# Mutations in a minibinder against a Rhodospirillum rubrum PqqD family protein

The target is a PqqD family protein from Rhodospirillum rubrum, possibly a single domain of it. The binder is a 90-residue miniprotein.

Target sequence: MERRPDHSKDFAFMITLASRIAIRPGLMAREIDDEMVMMDIESGQYFTLDGVGTEVWRLLGQPIQVSTLGDRLMELYEGDRTAIDADLLRFLESLLEKRLIEIRP

Starting binder sequence: MSELEEIEKEPDDLFDALESGAKSDEELIEAWESFKKDLPKAIEIIKKEGVKGAKISFDGDKDLDPDDVAKIWKREFDVLSKLLEERLKR

Predicted structure:
Amino acid sequence: MERRPDHSKDFAFMITLASRIAIRPGLMAREIDDEMVMMDIESGQYFTLDGVGTEVWRLLGQPIQVSTLGDRLMELYEGDRTAIDADLLRFLESLLEKRLIEIRP
Amino acid sequence: MSELEEIEKEPDDLFDALESGAKSDEELIEAWESFKKDLPKAIEIIKKEGVKGAKISFDGDKDLDPDDVAKIWKREFDVLSKLLEERLKR
């Protein structure tokens, strides 16, 4: 029922299509059975990503602009570019909130 | 680092060593035996104390539970065992 929380809420969203992002150092990460499994040593928290999220994580192997991630997802998945960008931005904001990625200048 | 945090690093260290070739066969066997011994301890710990984190997907976030993490660790152990077995048999 609550499939689409209002992403226009008053949170300050830090990521745009022009942002350059990278995986934060200090994570242990391993892919098992097409799921990415990560542990943040500082917080002791575990995180897992599903198939699409794991693919995005693979593309983050080096710092990358969000619009380039969108381009790559368009090559791999069927869908409307605007919908893919919106989903990607929401996913990346979740990663940022969990301190798994960082924004690079 | 806590006892659980030390155990949690064991599979990552083993995967890295197998991929890179940085460890001898004897060192790999020793590390694998350590992980095998520690795995049920780690599972018991998280069943009693819980686990922090989330499953993050394009559809949204979900809480993790200890059974999900235990399943992941058991799969890591199975994969590592197969890879080590293949390396040792040639």

The site spans the target's strands from Met28 to Leu49 and a neighbouring helix bearing Phe91 and Lys98. The binder's first strand pairs with target Tyr46 and Thr48, while its first and third helices cover the adjoining surface.

All structures and effects come from computational prediction, with nothing measured in a laboratory. Each step mutates the baseline, the best binder so far, and is compared with it.

## Step 1: Phe58→Tyr and Arg75→Gln

Together, Phe58→Tyr and Arg75→Gln are expected to reduce affinity greatly, and no reliable complex is predicted. The binder's loop residue Phe58 lies among target Val52, Leu73, Leu88 and Phe91, where an added hydroxyl may be hard to bury. Glutamine in the third helix cannot reproduce Arg75's salt bridge to target Asp33.

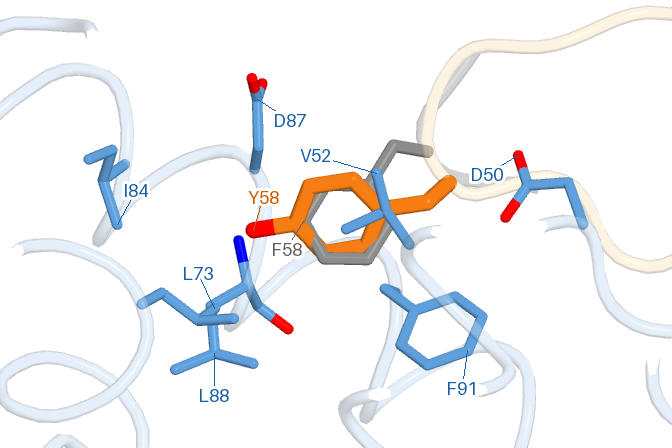
Phe58→Tyr near target Val52, Leu73 and Phe91, with the old side chain gray, the new one orange and target residues blue. In every panel, a dashed line is a polar contact in that particular model; the description keeps to bonds found in a majority of the models.

## Step 2: Ser57→Ala and Arg75→Gln

Ser57→Ala with Arg75→Gln also underperforms badly in silico, leaving the placement uncertain. Alanine removes the hydroxyl from a loop residue that touches target Asp50. The charge lost at binder position 75 is common to both steps, making it a suspect, though it is not isolated.

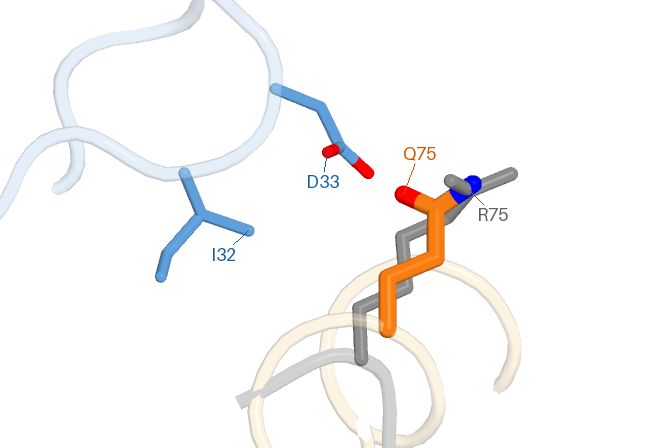
Arg75→Gln near target Ile32 and Asp33, with the variant overlaid on the earlier pose.

## Step 3: Ala54→Ile and Phe58→Pro

Ala54→Ile with Phe58→Pro outperforms the starting design in silico and becomes the baseline. In the first strand, Ile54 keeps alanine's backbone hydrogen bonds to target Tyr46 and Thr48 and its contacts with Phe47 and Lys98. Pro58 gives up phenylalanine's hydrophobic contacts and only grazes target Asp50. Binder Val51 gains a contact with target Tyr46 as Leu64 loses one.

The contacts alone do not explain the gain. Isoleucine's preference for strands, or a loop stiffened by proline, may contribute.

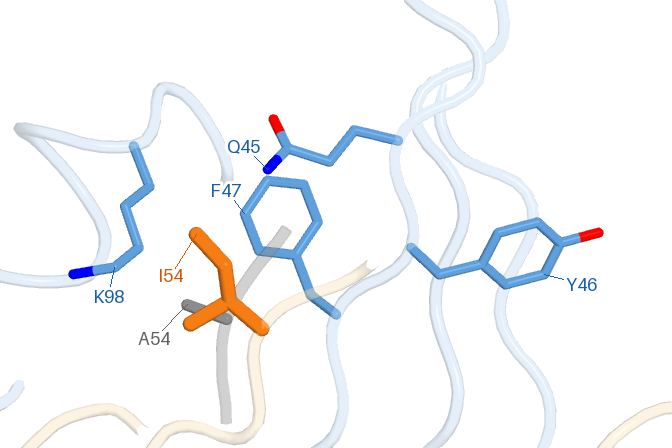
Ala54→Ile beside target Tyr46, Phe47 and Lys98.

## Step 4: Gly53→Trp and Pro58→Asn

Gly53→Trp and Pro58→Asn are expected to reduce affinity sharply, with no dependable docking. Binder Gly53, in the first strand, only brushes target Gln45 and Tyr46. Tryptophan may crowd the strand pairing there, while asparagine may loosen the following loop.

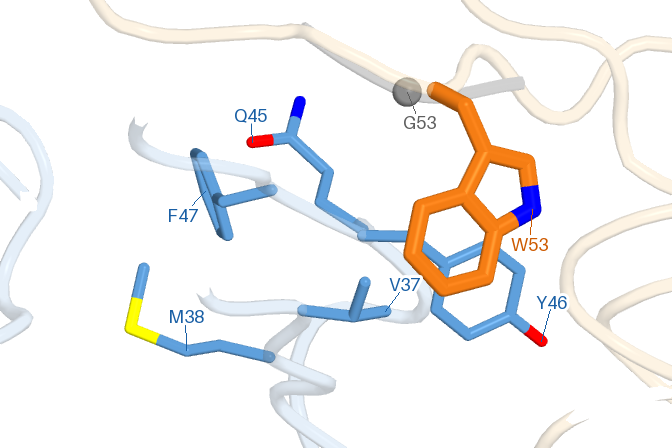
Gly53→Trp near target Val37, Gln45 and Tyr46.

## Step 5: Glu19→Arg and Arg75→Lys

In silico, Glu19→Arg with Arg75→Lys underperforms by a wide margin. The first-helix glutamate lightly touches target Arg30, and its replacement puts two positive charges close together. Lys75 trades the baseline's salt bridge to target Glu35 for one to Asp33 and touches Ile32. Repulsion from Arg30 is a plausible cause.

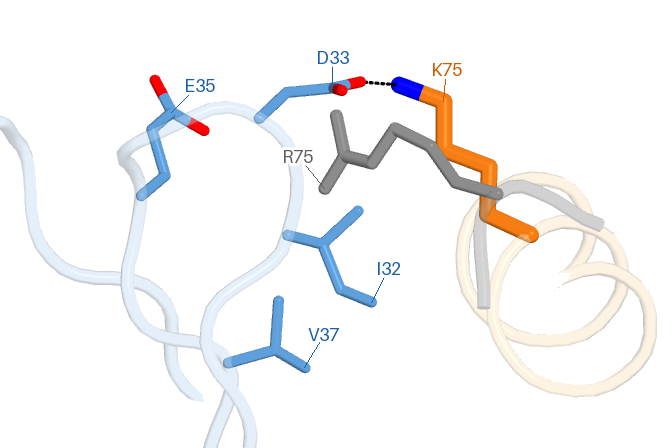
Arg75→Lys near target Ile32, Asp33 and Glu35.

## Step 6: Glu8→Asp and Leu64→Ile

A large reduction in affinity is expected from Glu8→Asp with Leu64→Ile. In the first helix, Glu8 lies against target Met28 and Met39 and hydrogen-bonds to Tyr46, whereas the shorter aspartate holds no stable contact. Second-strand Ile64 gains packing against target Tyr46 and Thr48, but the binder shifts and its Lys52 loses a backbone hydrogen bond to Tyr46.

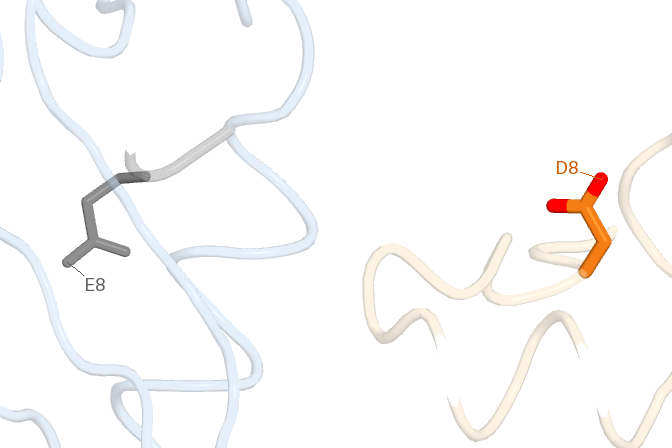
Glu8→Asp, with the old binder overlaid on the new pose and no target residue near enough to draw.

## Step 7: Phe15→Glu and Ile56→Lys

Phe15→Glu with Ile56→Lys underperforms severely in silico, and the prediction settles on no clear arrangement. First-helix Phe15 rests on target Arg30, and first-strand Ile56 sits among target Phe47, Leu49, Phe91 and Lys98. Both mutations replace nonpolar packing with charge, which seems especially ill suited to the largely hydrophobic surroundings of Ile56.

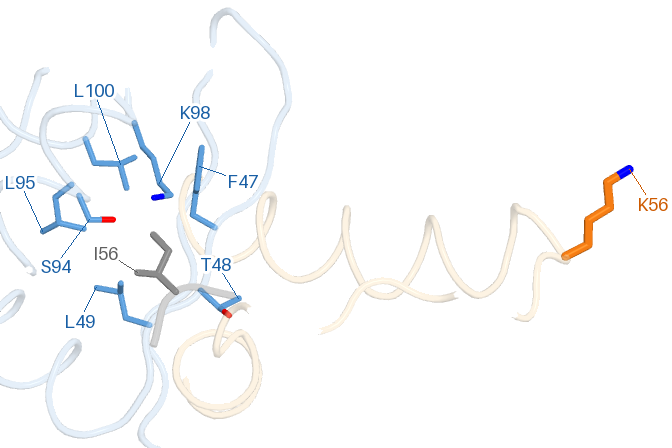
Ile56→Lys near target Phe47, Leu49 and Lys98, with the variant overlaid on the earlier pose.

## Step 8: Glu8→Asp and Glu76→Asp

Glu8→Asp and Glu76→Asp are expected to reduce affinity substantially. Binder Asp8 touches target Met39 but again misses the hydrogen bond to Tyr46. In the third helix, Asp76 exchanges packing on target Ile32 for a salt bridge to Arg30. Both Asp8 variants suggest that glutamate's extra reach matters.

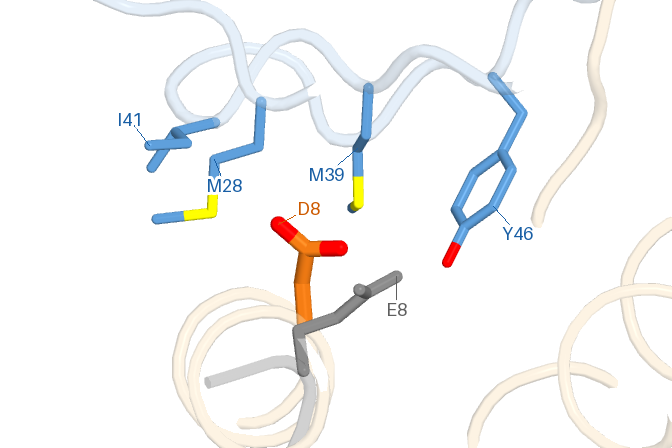
Glu8→Asp near target Met28, Met39 and Tyr46.

## Step 9: Glu5→Val and Val51→Leu

The variant with Glu5→Val and Val51→Leu heavily underperforms in silico. First-helix Val5 turns a glancing contact with target Ile41 into packing. Loop residue Leu51, however, leaves target Tyr46 and only skims Gly44, and binder Lys52 loses its backbone bond to Tyr46. Leucine's shape may unsettle the entry to the strand.

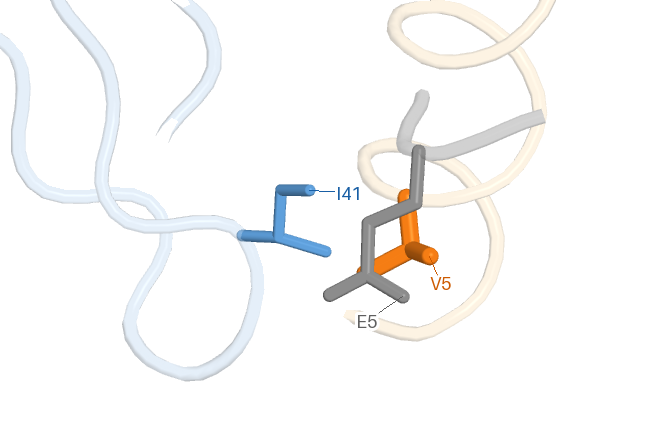
Glu5→Val beside target Ile41.

## Step 10: Lys9→Leu and Ile72→Val

With Lys9→Leu and Ile72→Val, affinity is expected to be much reduced. First-helix Leu9 loses lysine's faint contact with target Met28. Third-helix Val72 stays on target Val37 and also touches Tyr46. Despite new packing elsewhere, binder Glu8 no longer hydrogen-bonds to Tyr46, which may account for the decline.

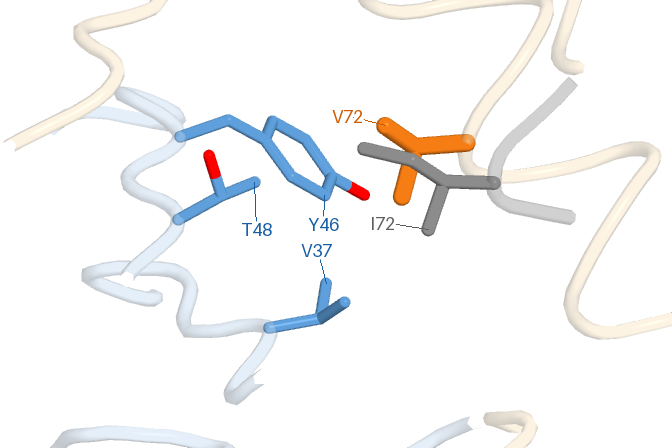
Ile72→Val near target Val37, Tyr46 and Thr48.

## Step 11: Val51→Ile and Val69→Ile

Val51→Ile and Val69→Ile are expected to enhance affinity, and both enter the baseline. These binder positions, in the loop and third helix respectively, contact target Tyr46 before and after. Each isoleucine adds a carbon while keeping valine's branching next to the backbone, which leucine lacks. A snugger fit around the ring is plausible, but neither mutation can be credited alone.

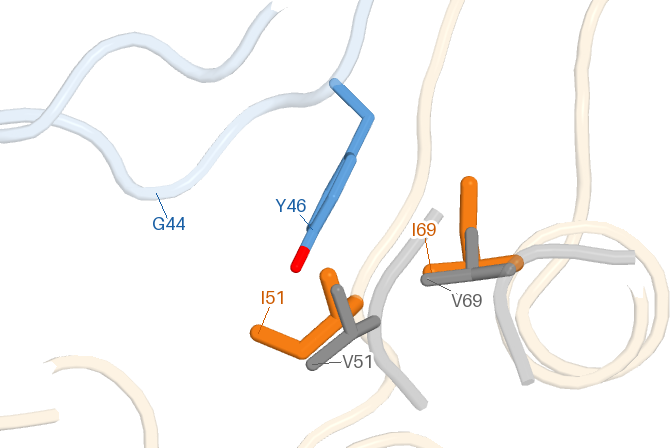
Val51→Ile and Val69→Ile near target Gly44 and Tyr46.

## Step 12: Glu5→Gln and Gly53→Phe

Glu5→Gln with Gly53→Phe markedly underperforms the new baseline in silico. Binder Gln5 loses its slight contact with target Ile41. Phe53 packs against target Tyr46, but that residue loses its hydrogen bonds to binder Glu8 and Lys52 and its contact with Ile69. The added ring appears to displace existing partners.

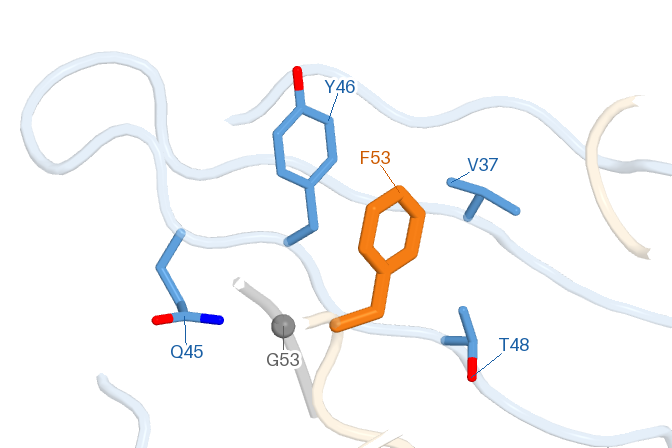
Gly53→Phe near target Val37, Gln45 and Tyr46.

## Step 13: Lys9→Ile and Gly53→Phe

Lys9→Ile and Gly53→Phe are expected to reduce affinity strongly. Binder Ile9 just reaches target Arg30, and Phe53 contacts target Val37, Tyr46 and Phe47. The first helix seems to pay for this packing: Glu8 loses its bond to target Tyr46, and Asp12 and Phe15 lose their hold on target Arg30.

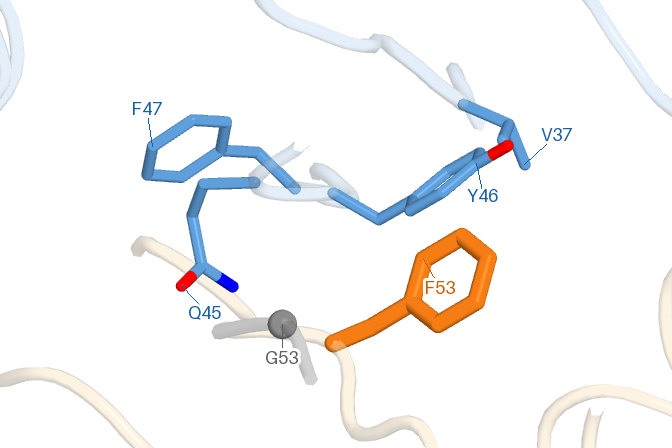
Gly53→Phe among target Val37, Tyr46 and Phe47.

## Step 14: Lys9→Ile and Leu28→Ala

Lys9→Ile with Leu28→Ala underperforms greatly in silico. Neither binder position holds a stable target contact before or after, so direct interactions do not explain the result. Binder Glu8 again loses its bond to target Tyr46, perhaps because a branched neighbour or a smaller second-helix residue alters how the helices sit.

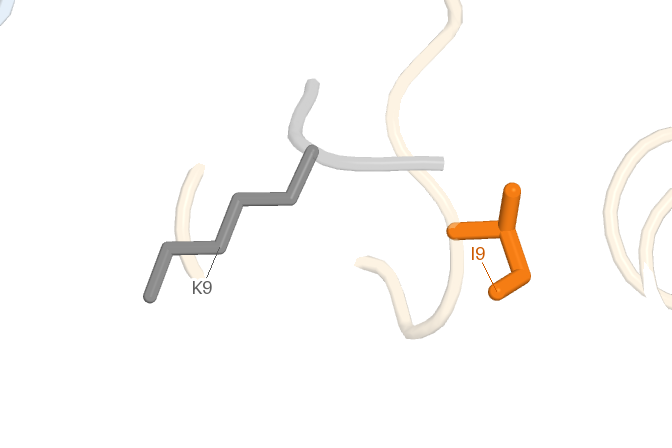
Lys9→Ile, with the old binder overlaid on the new pose and no target residue within drawing range.

## Step 15: Met1→Ile and Ala54-site Ile54→Tyr

Met1→Ile and Ile54→Tyr are expected to reduce affinity. The binder's first residue makes no lasting target contact, and Tyr54 preserves the strand pairing and the contacts with target Phe47 and Lys98. Binder Ile56 exchanges target Leu49 for Leu95, and Pro58 reaches target Phe91. The larger ring may nudge the strand, but the contacts give no clear cause.

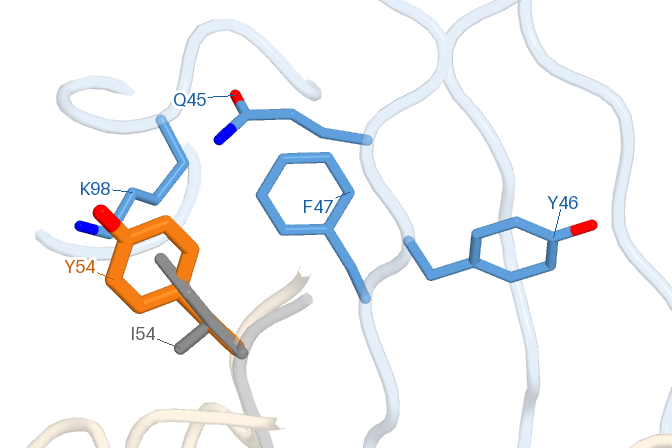
Ile54→Tyr beside target Tyr46, Phe47 and Lys98.

## Step 16: Asp12→Phe and Glu76→Ala

Asp12→Phe with Glu76→Ala outperforms the baseline in silico and replaces it. Both mutations remove salt bridges to target Arg30. In the first helix, Phe12 spreads over target Met28, Ala29 and Arg30, while Ala76 retains only a light touch on target Ile32. Binder Glu19 now pairs with Arg30, and Lys9 meets target Met28. Broader nonpolar coverage, with Arg30 still paired, may explain the joint gain.

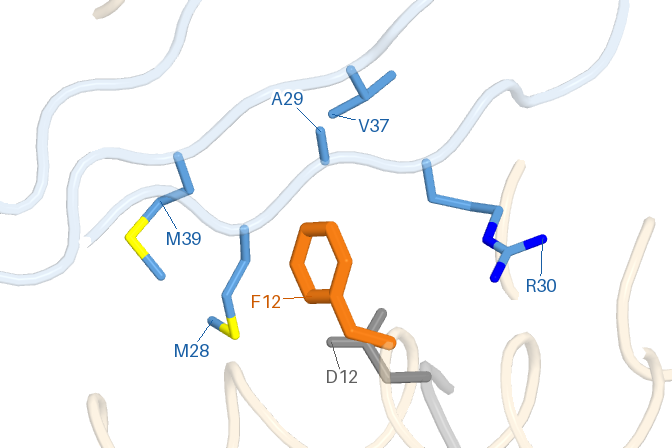
Asp12→Phe beside target Met28, Ala29 and Arg30.

## Step 17: Glu5→Gln and Gly53→Phe

On this baseline, Glu5→Gln with Gly53→Phe is expected to reduce affinity steeply. Binder Gln5 now hydrogen-bonds to the backbone of target Ser43 and touches Gly44. Phe53 and Phe12 both meet target Tyr46, apparently at the expense of its hydrogen bonds to binder Glu8 and Lys52 and its contact with Ile51.

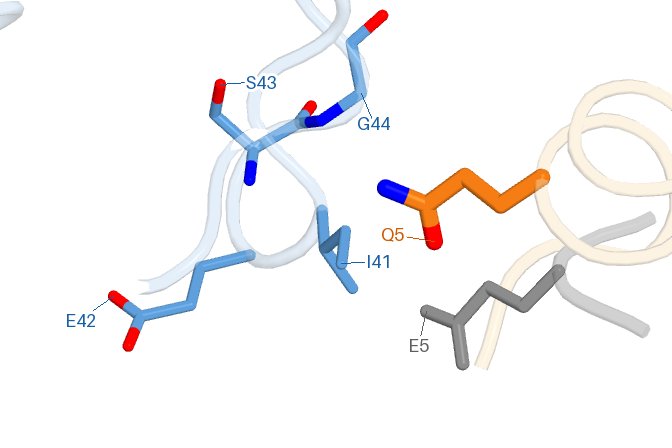
Glu5→Gln near target Ile41, Ser43 and Gly44.

## Step 18: Lys23→Leu and Gly53→Phe

Lys23→Leu with Gly53→Phe underperforms in silico by a large margin. Binder loop position 23 has no persistent target contact in either form. Phe53 again lies on target Tyr46, which loses binder Ile69 and its hydrogen bond to Trp73. Binder Ile56 also leaves target Lys98, consistent with a disturbed strand.

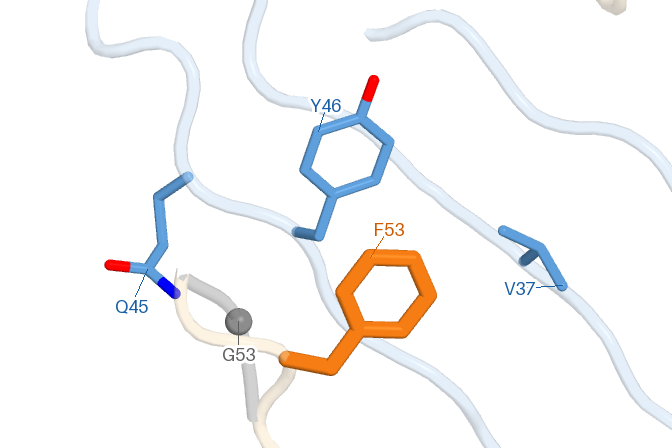
Gly53→Phe near target Val37, Gln45 and Tyr46.

## Step 19: Asp13→Asn and Gly53→Phe

Asp13→Asn and Gly53→Phe are likewise expected to reduce affinity greatly. First-helix Asn13 gains only a marginal contact with target Met28. As Phe53 meets target Tyr46, binder Ile51 loses its packing there and Lys52 loses its backbone bond. The same outcome with varied partner mutations suggests that binder position 53 has little room for an aromatic ring.

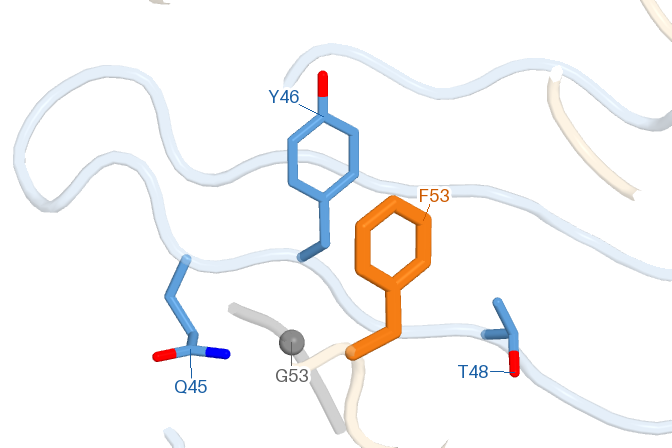
Gly53→Phe near target Gln45, Tyr46 and Thr48.

## The resulting design

The best design comes from step 16 and carries Asp12→Phe, Val51→Ile, Ala54→Ile, Phe58→Pro, Val69→Ile and Glu76→Ala. It far outperforms the starting binder in silico, and its interface is predicted with confidence.

Final binder sequence: MSELEEIEKEPFDLFDALESGAKSDEELIEAWESFKKDLPKAIEIIKKEGIKGIKISPDGDKDLDPDDIAKIWKRAFDVLSKLLEERLKR

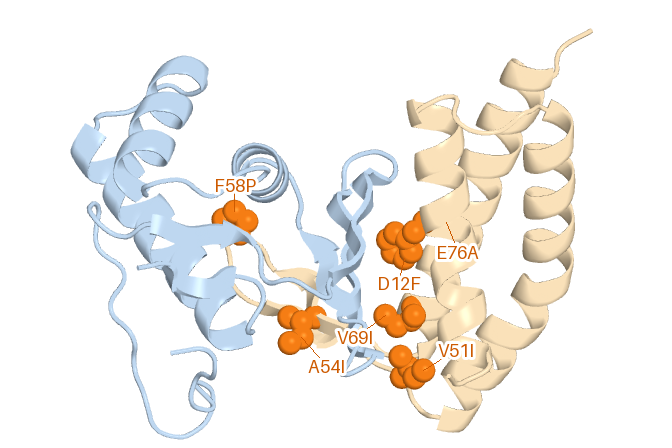
The whole final complex, with the target pale blue, the binder pale orange and side chains that differ from the start as orange spheres.

## What the target wants from a binder

The predictions favor a binder strand paired with target Tyr46 and Thr48 through the backbones of Lys52, Ile54 and Ile56. The two isoleucines suit the surface formed by target Phe47, Leu49, Phe91 and Lys98, and proline is accommodated in the following loop. Around target Tyr46, the favored arrangement has isoleucines at binder positions 51 and 69, hydrogen bonds from Glu8 and Trp73, and glycine at 53.

On the neighbouring surface, the predictions favor binder Phe12 and Phe15 over the target's Met28–Ile32 stretch, with Ile72 against target Val37. Charges are complementary: binder Asp16 and Glu19 face target Arg30, binder Arg75 faces target Asp33 and Glu35, and binder Asp61 faces target Lys98.

Although mutations were only tested in pairs, the predictions argue against an aromatic ring at binder position 53, a shorter acid at 8, a positive charge at 19 or 56, and replacing Arg75. New contacts are not favored when they cost the hydrogen bonds to target Tyr46.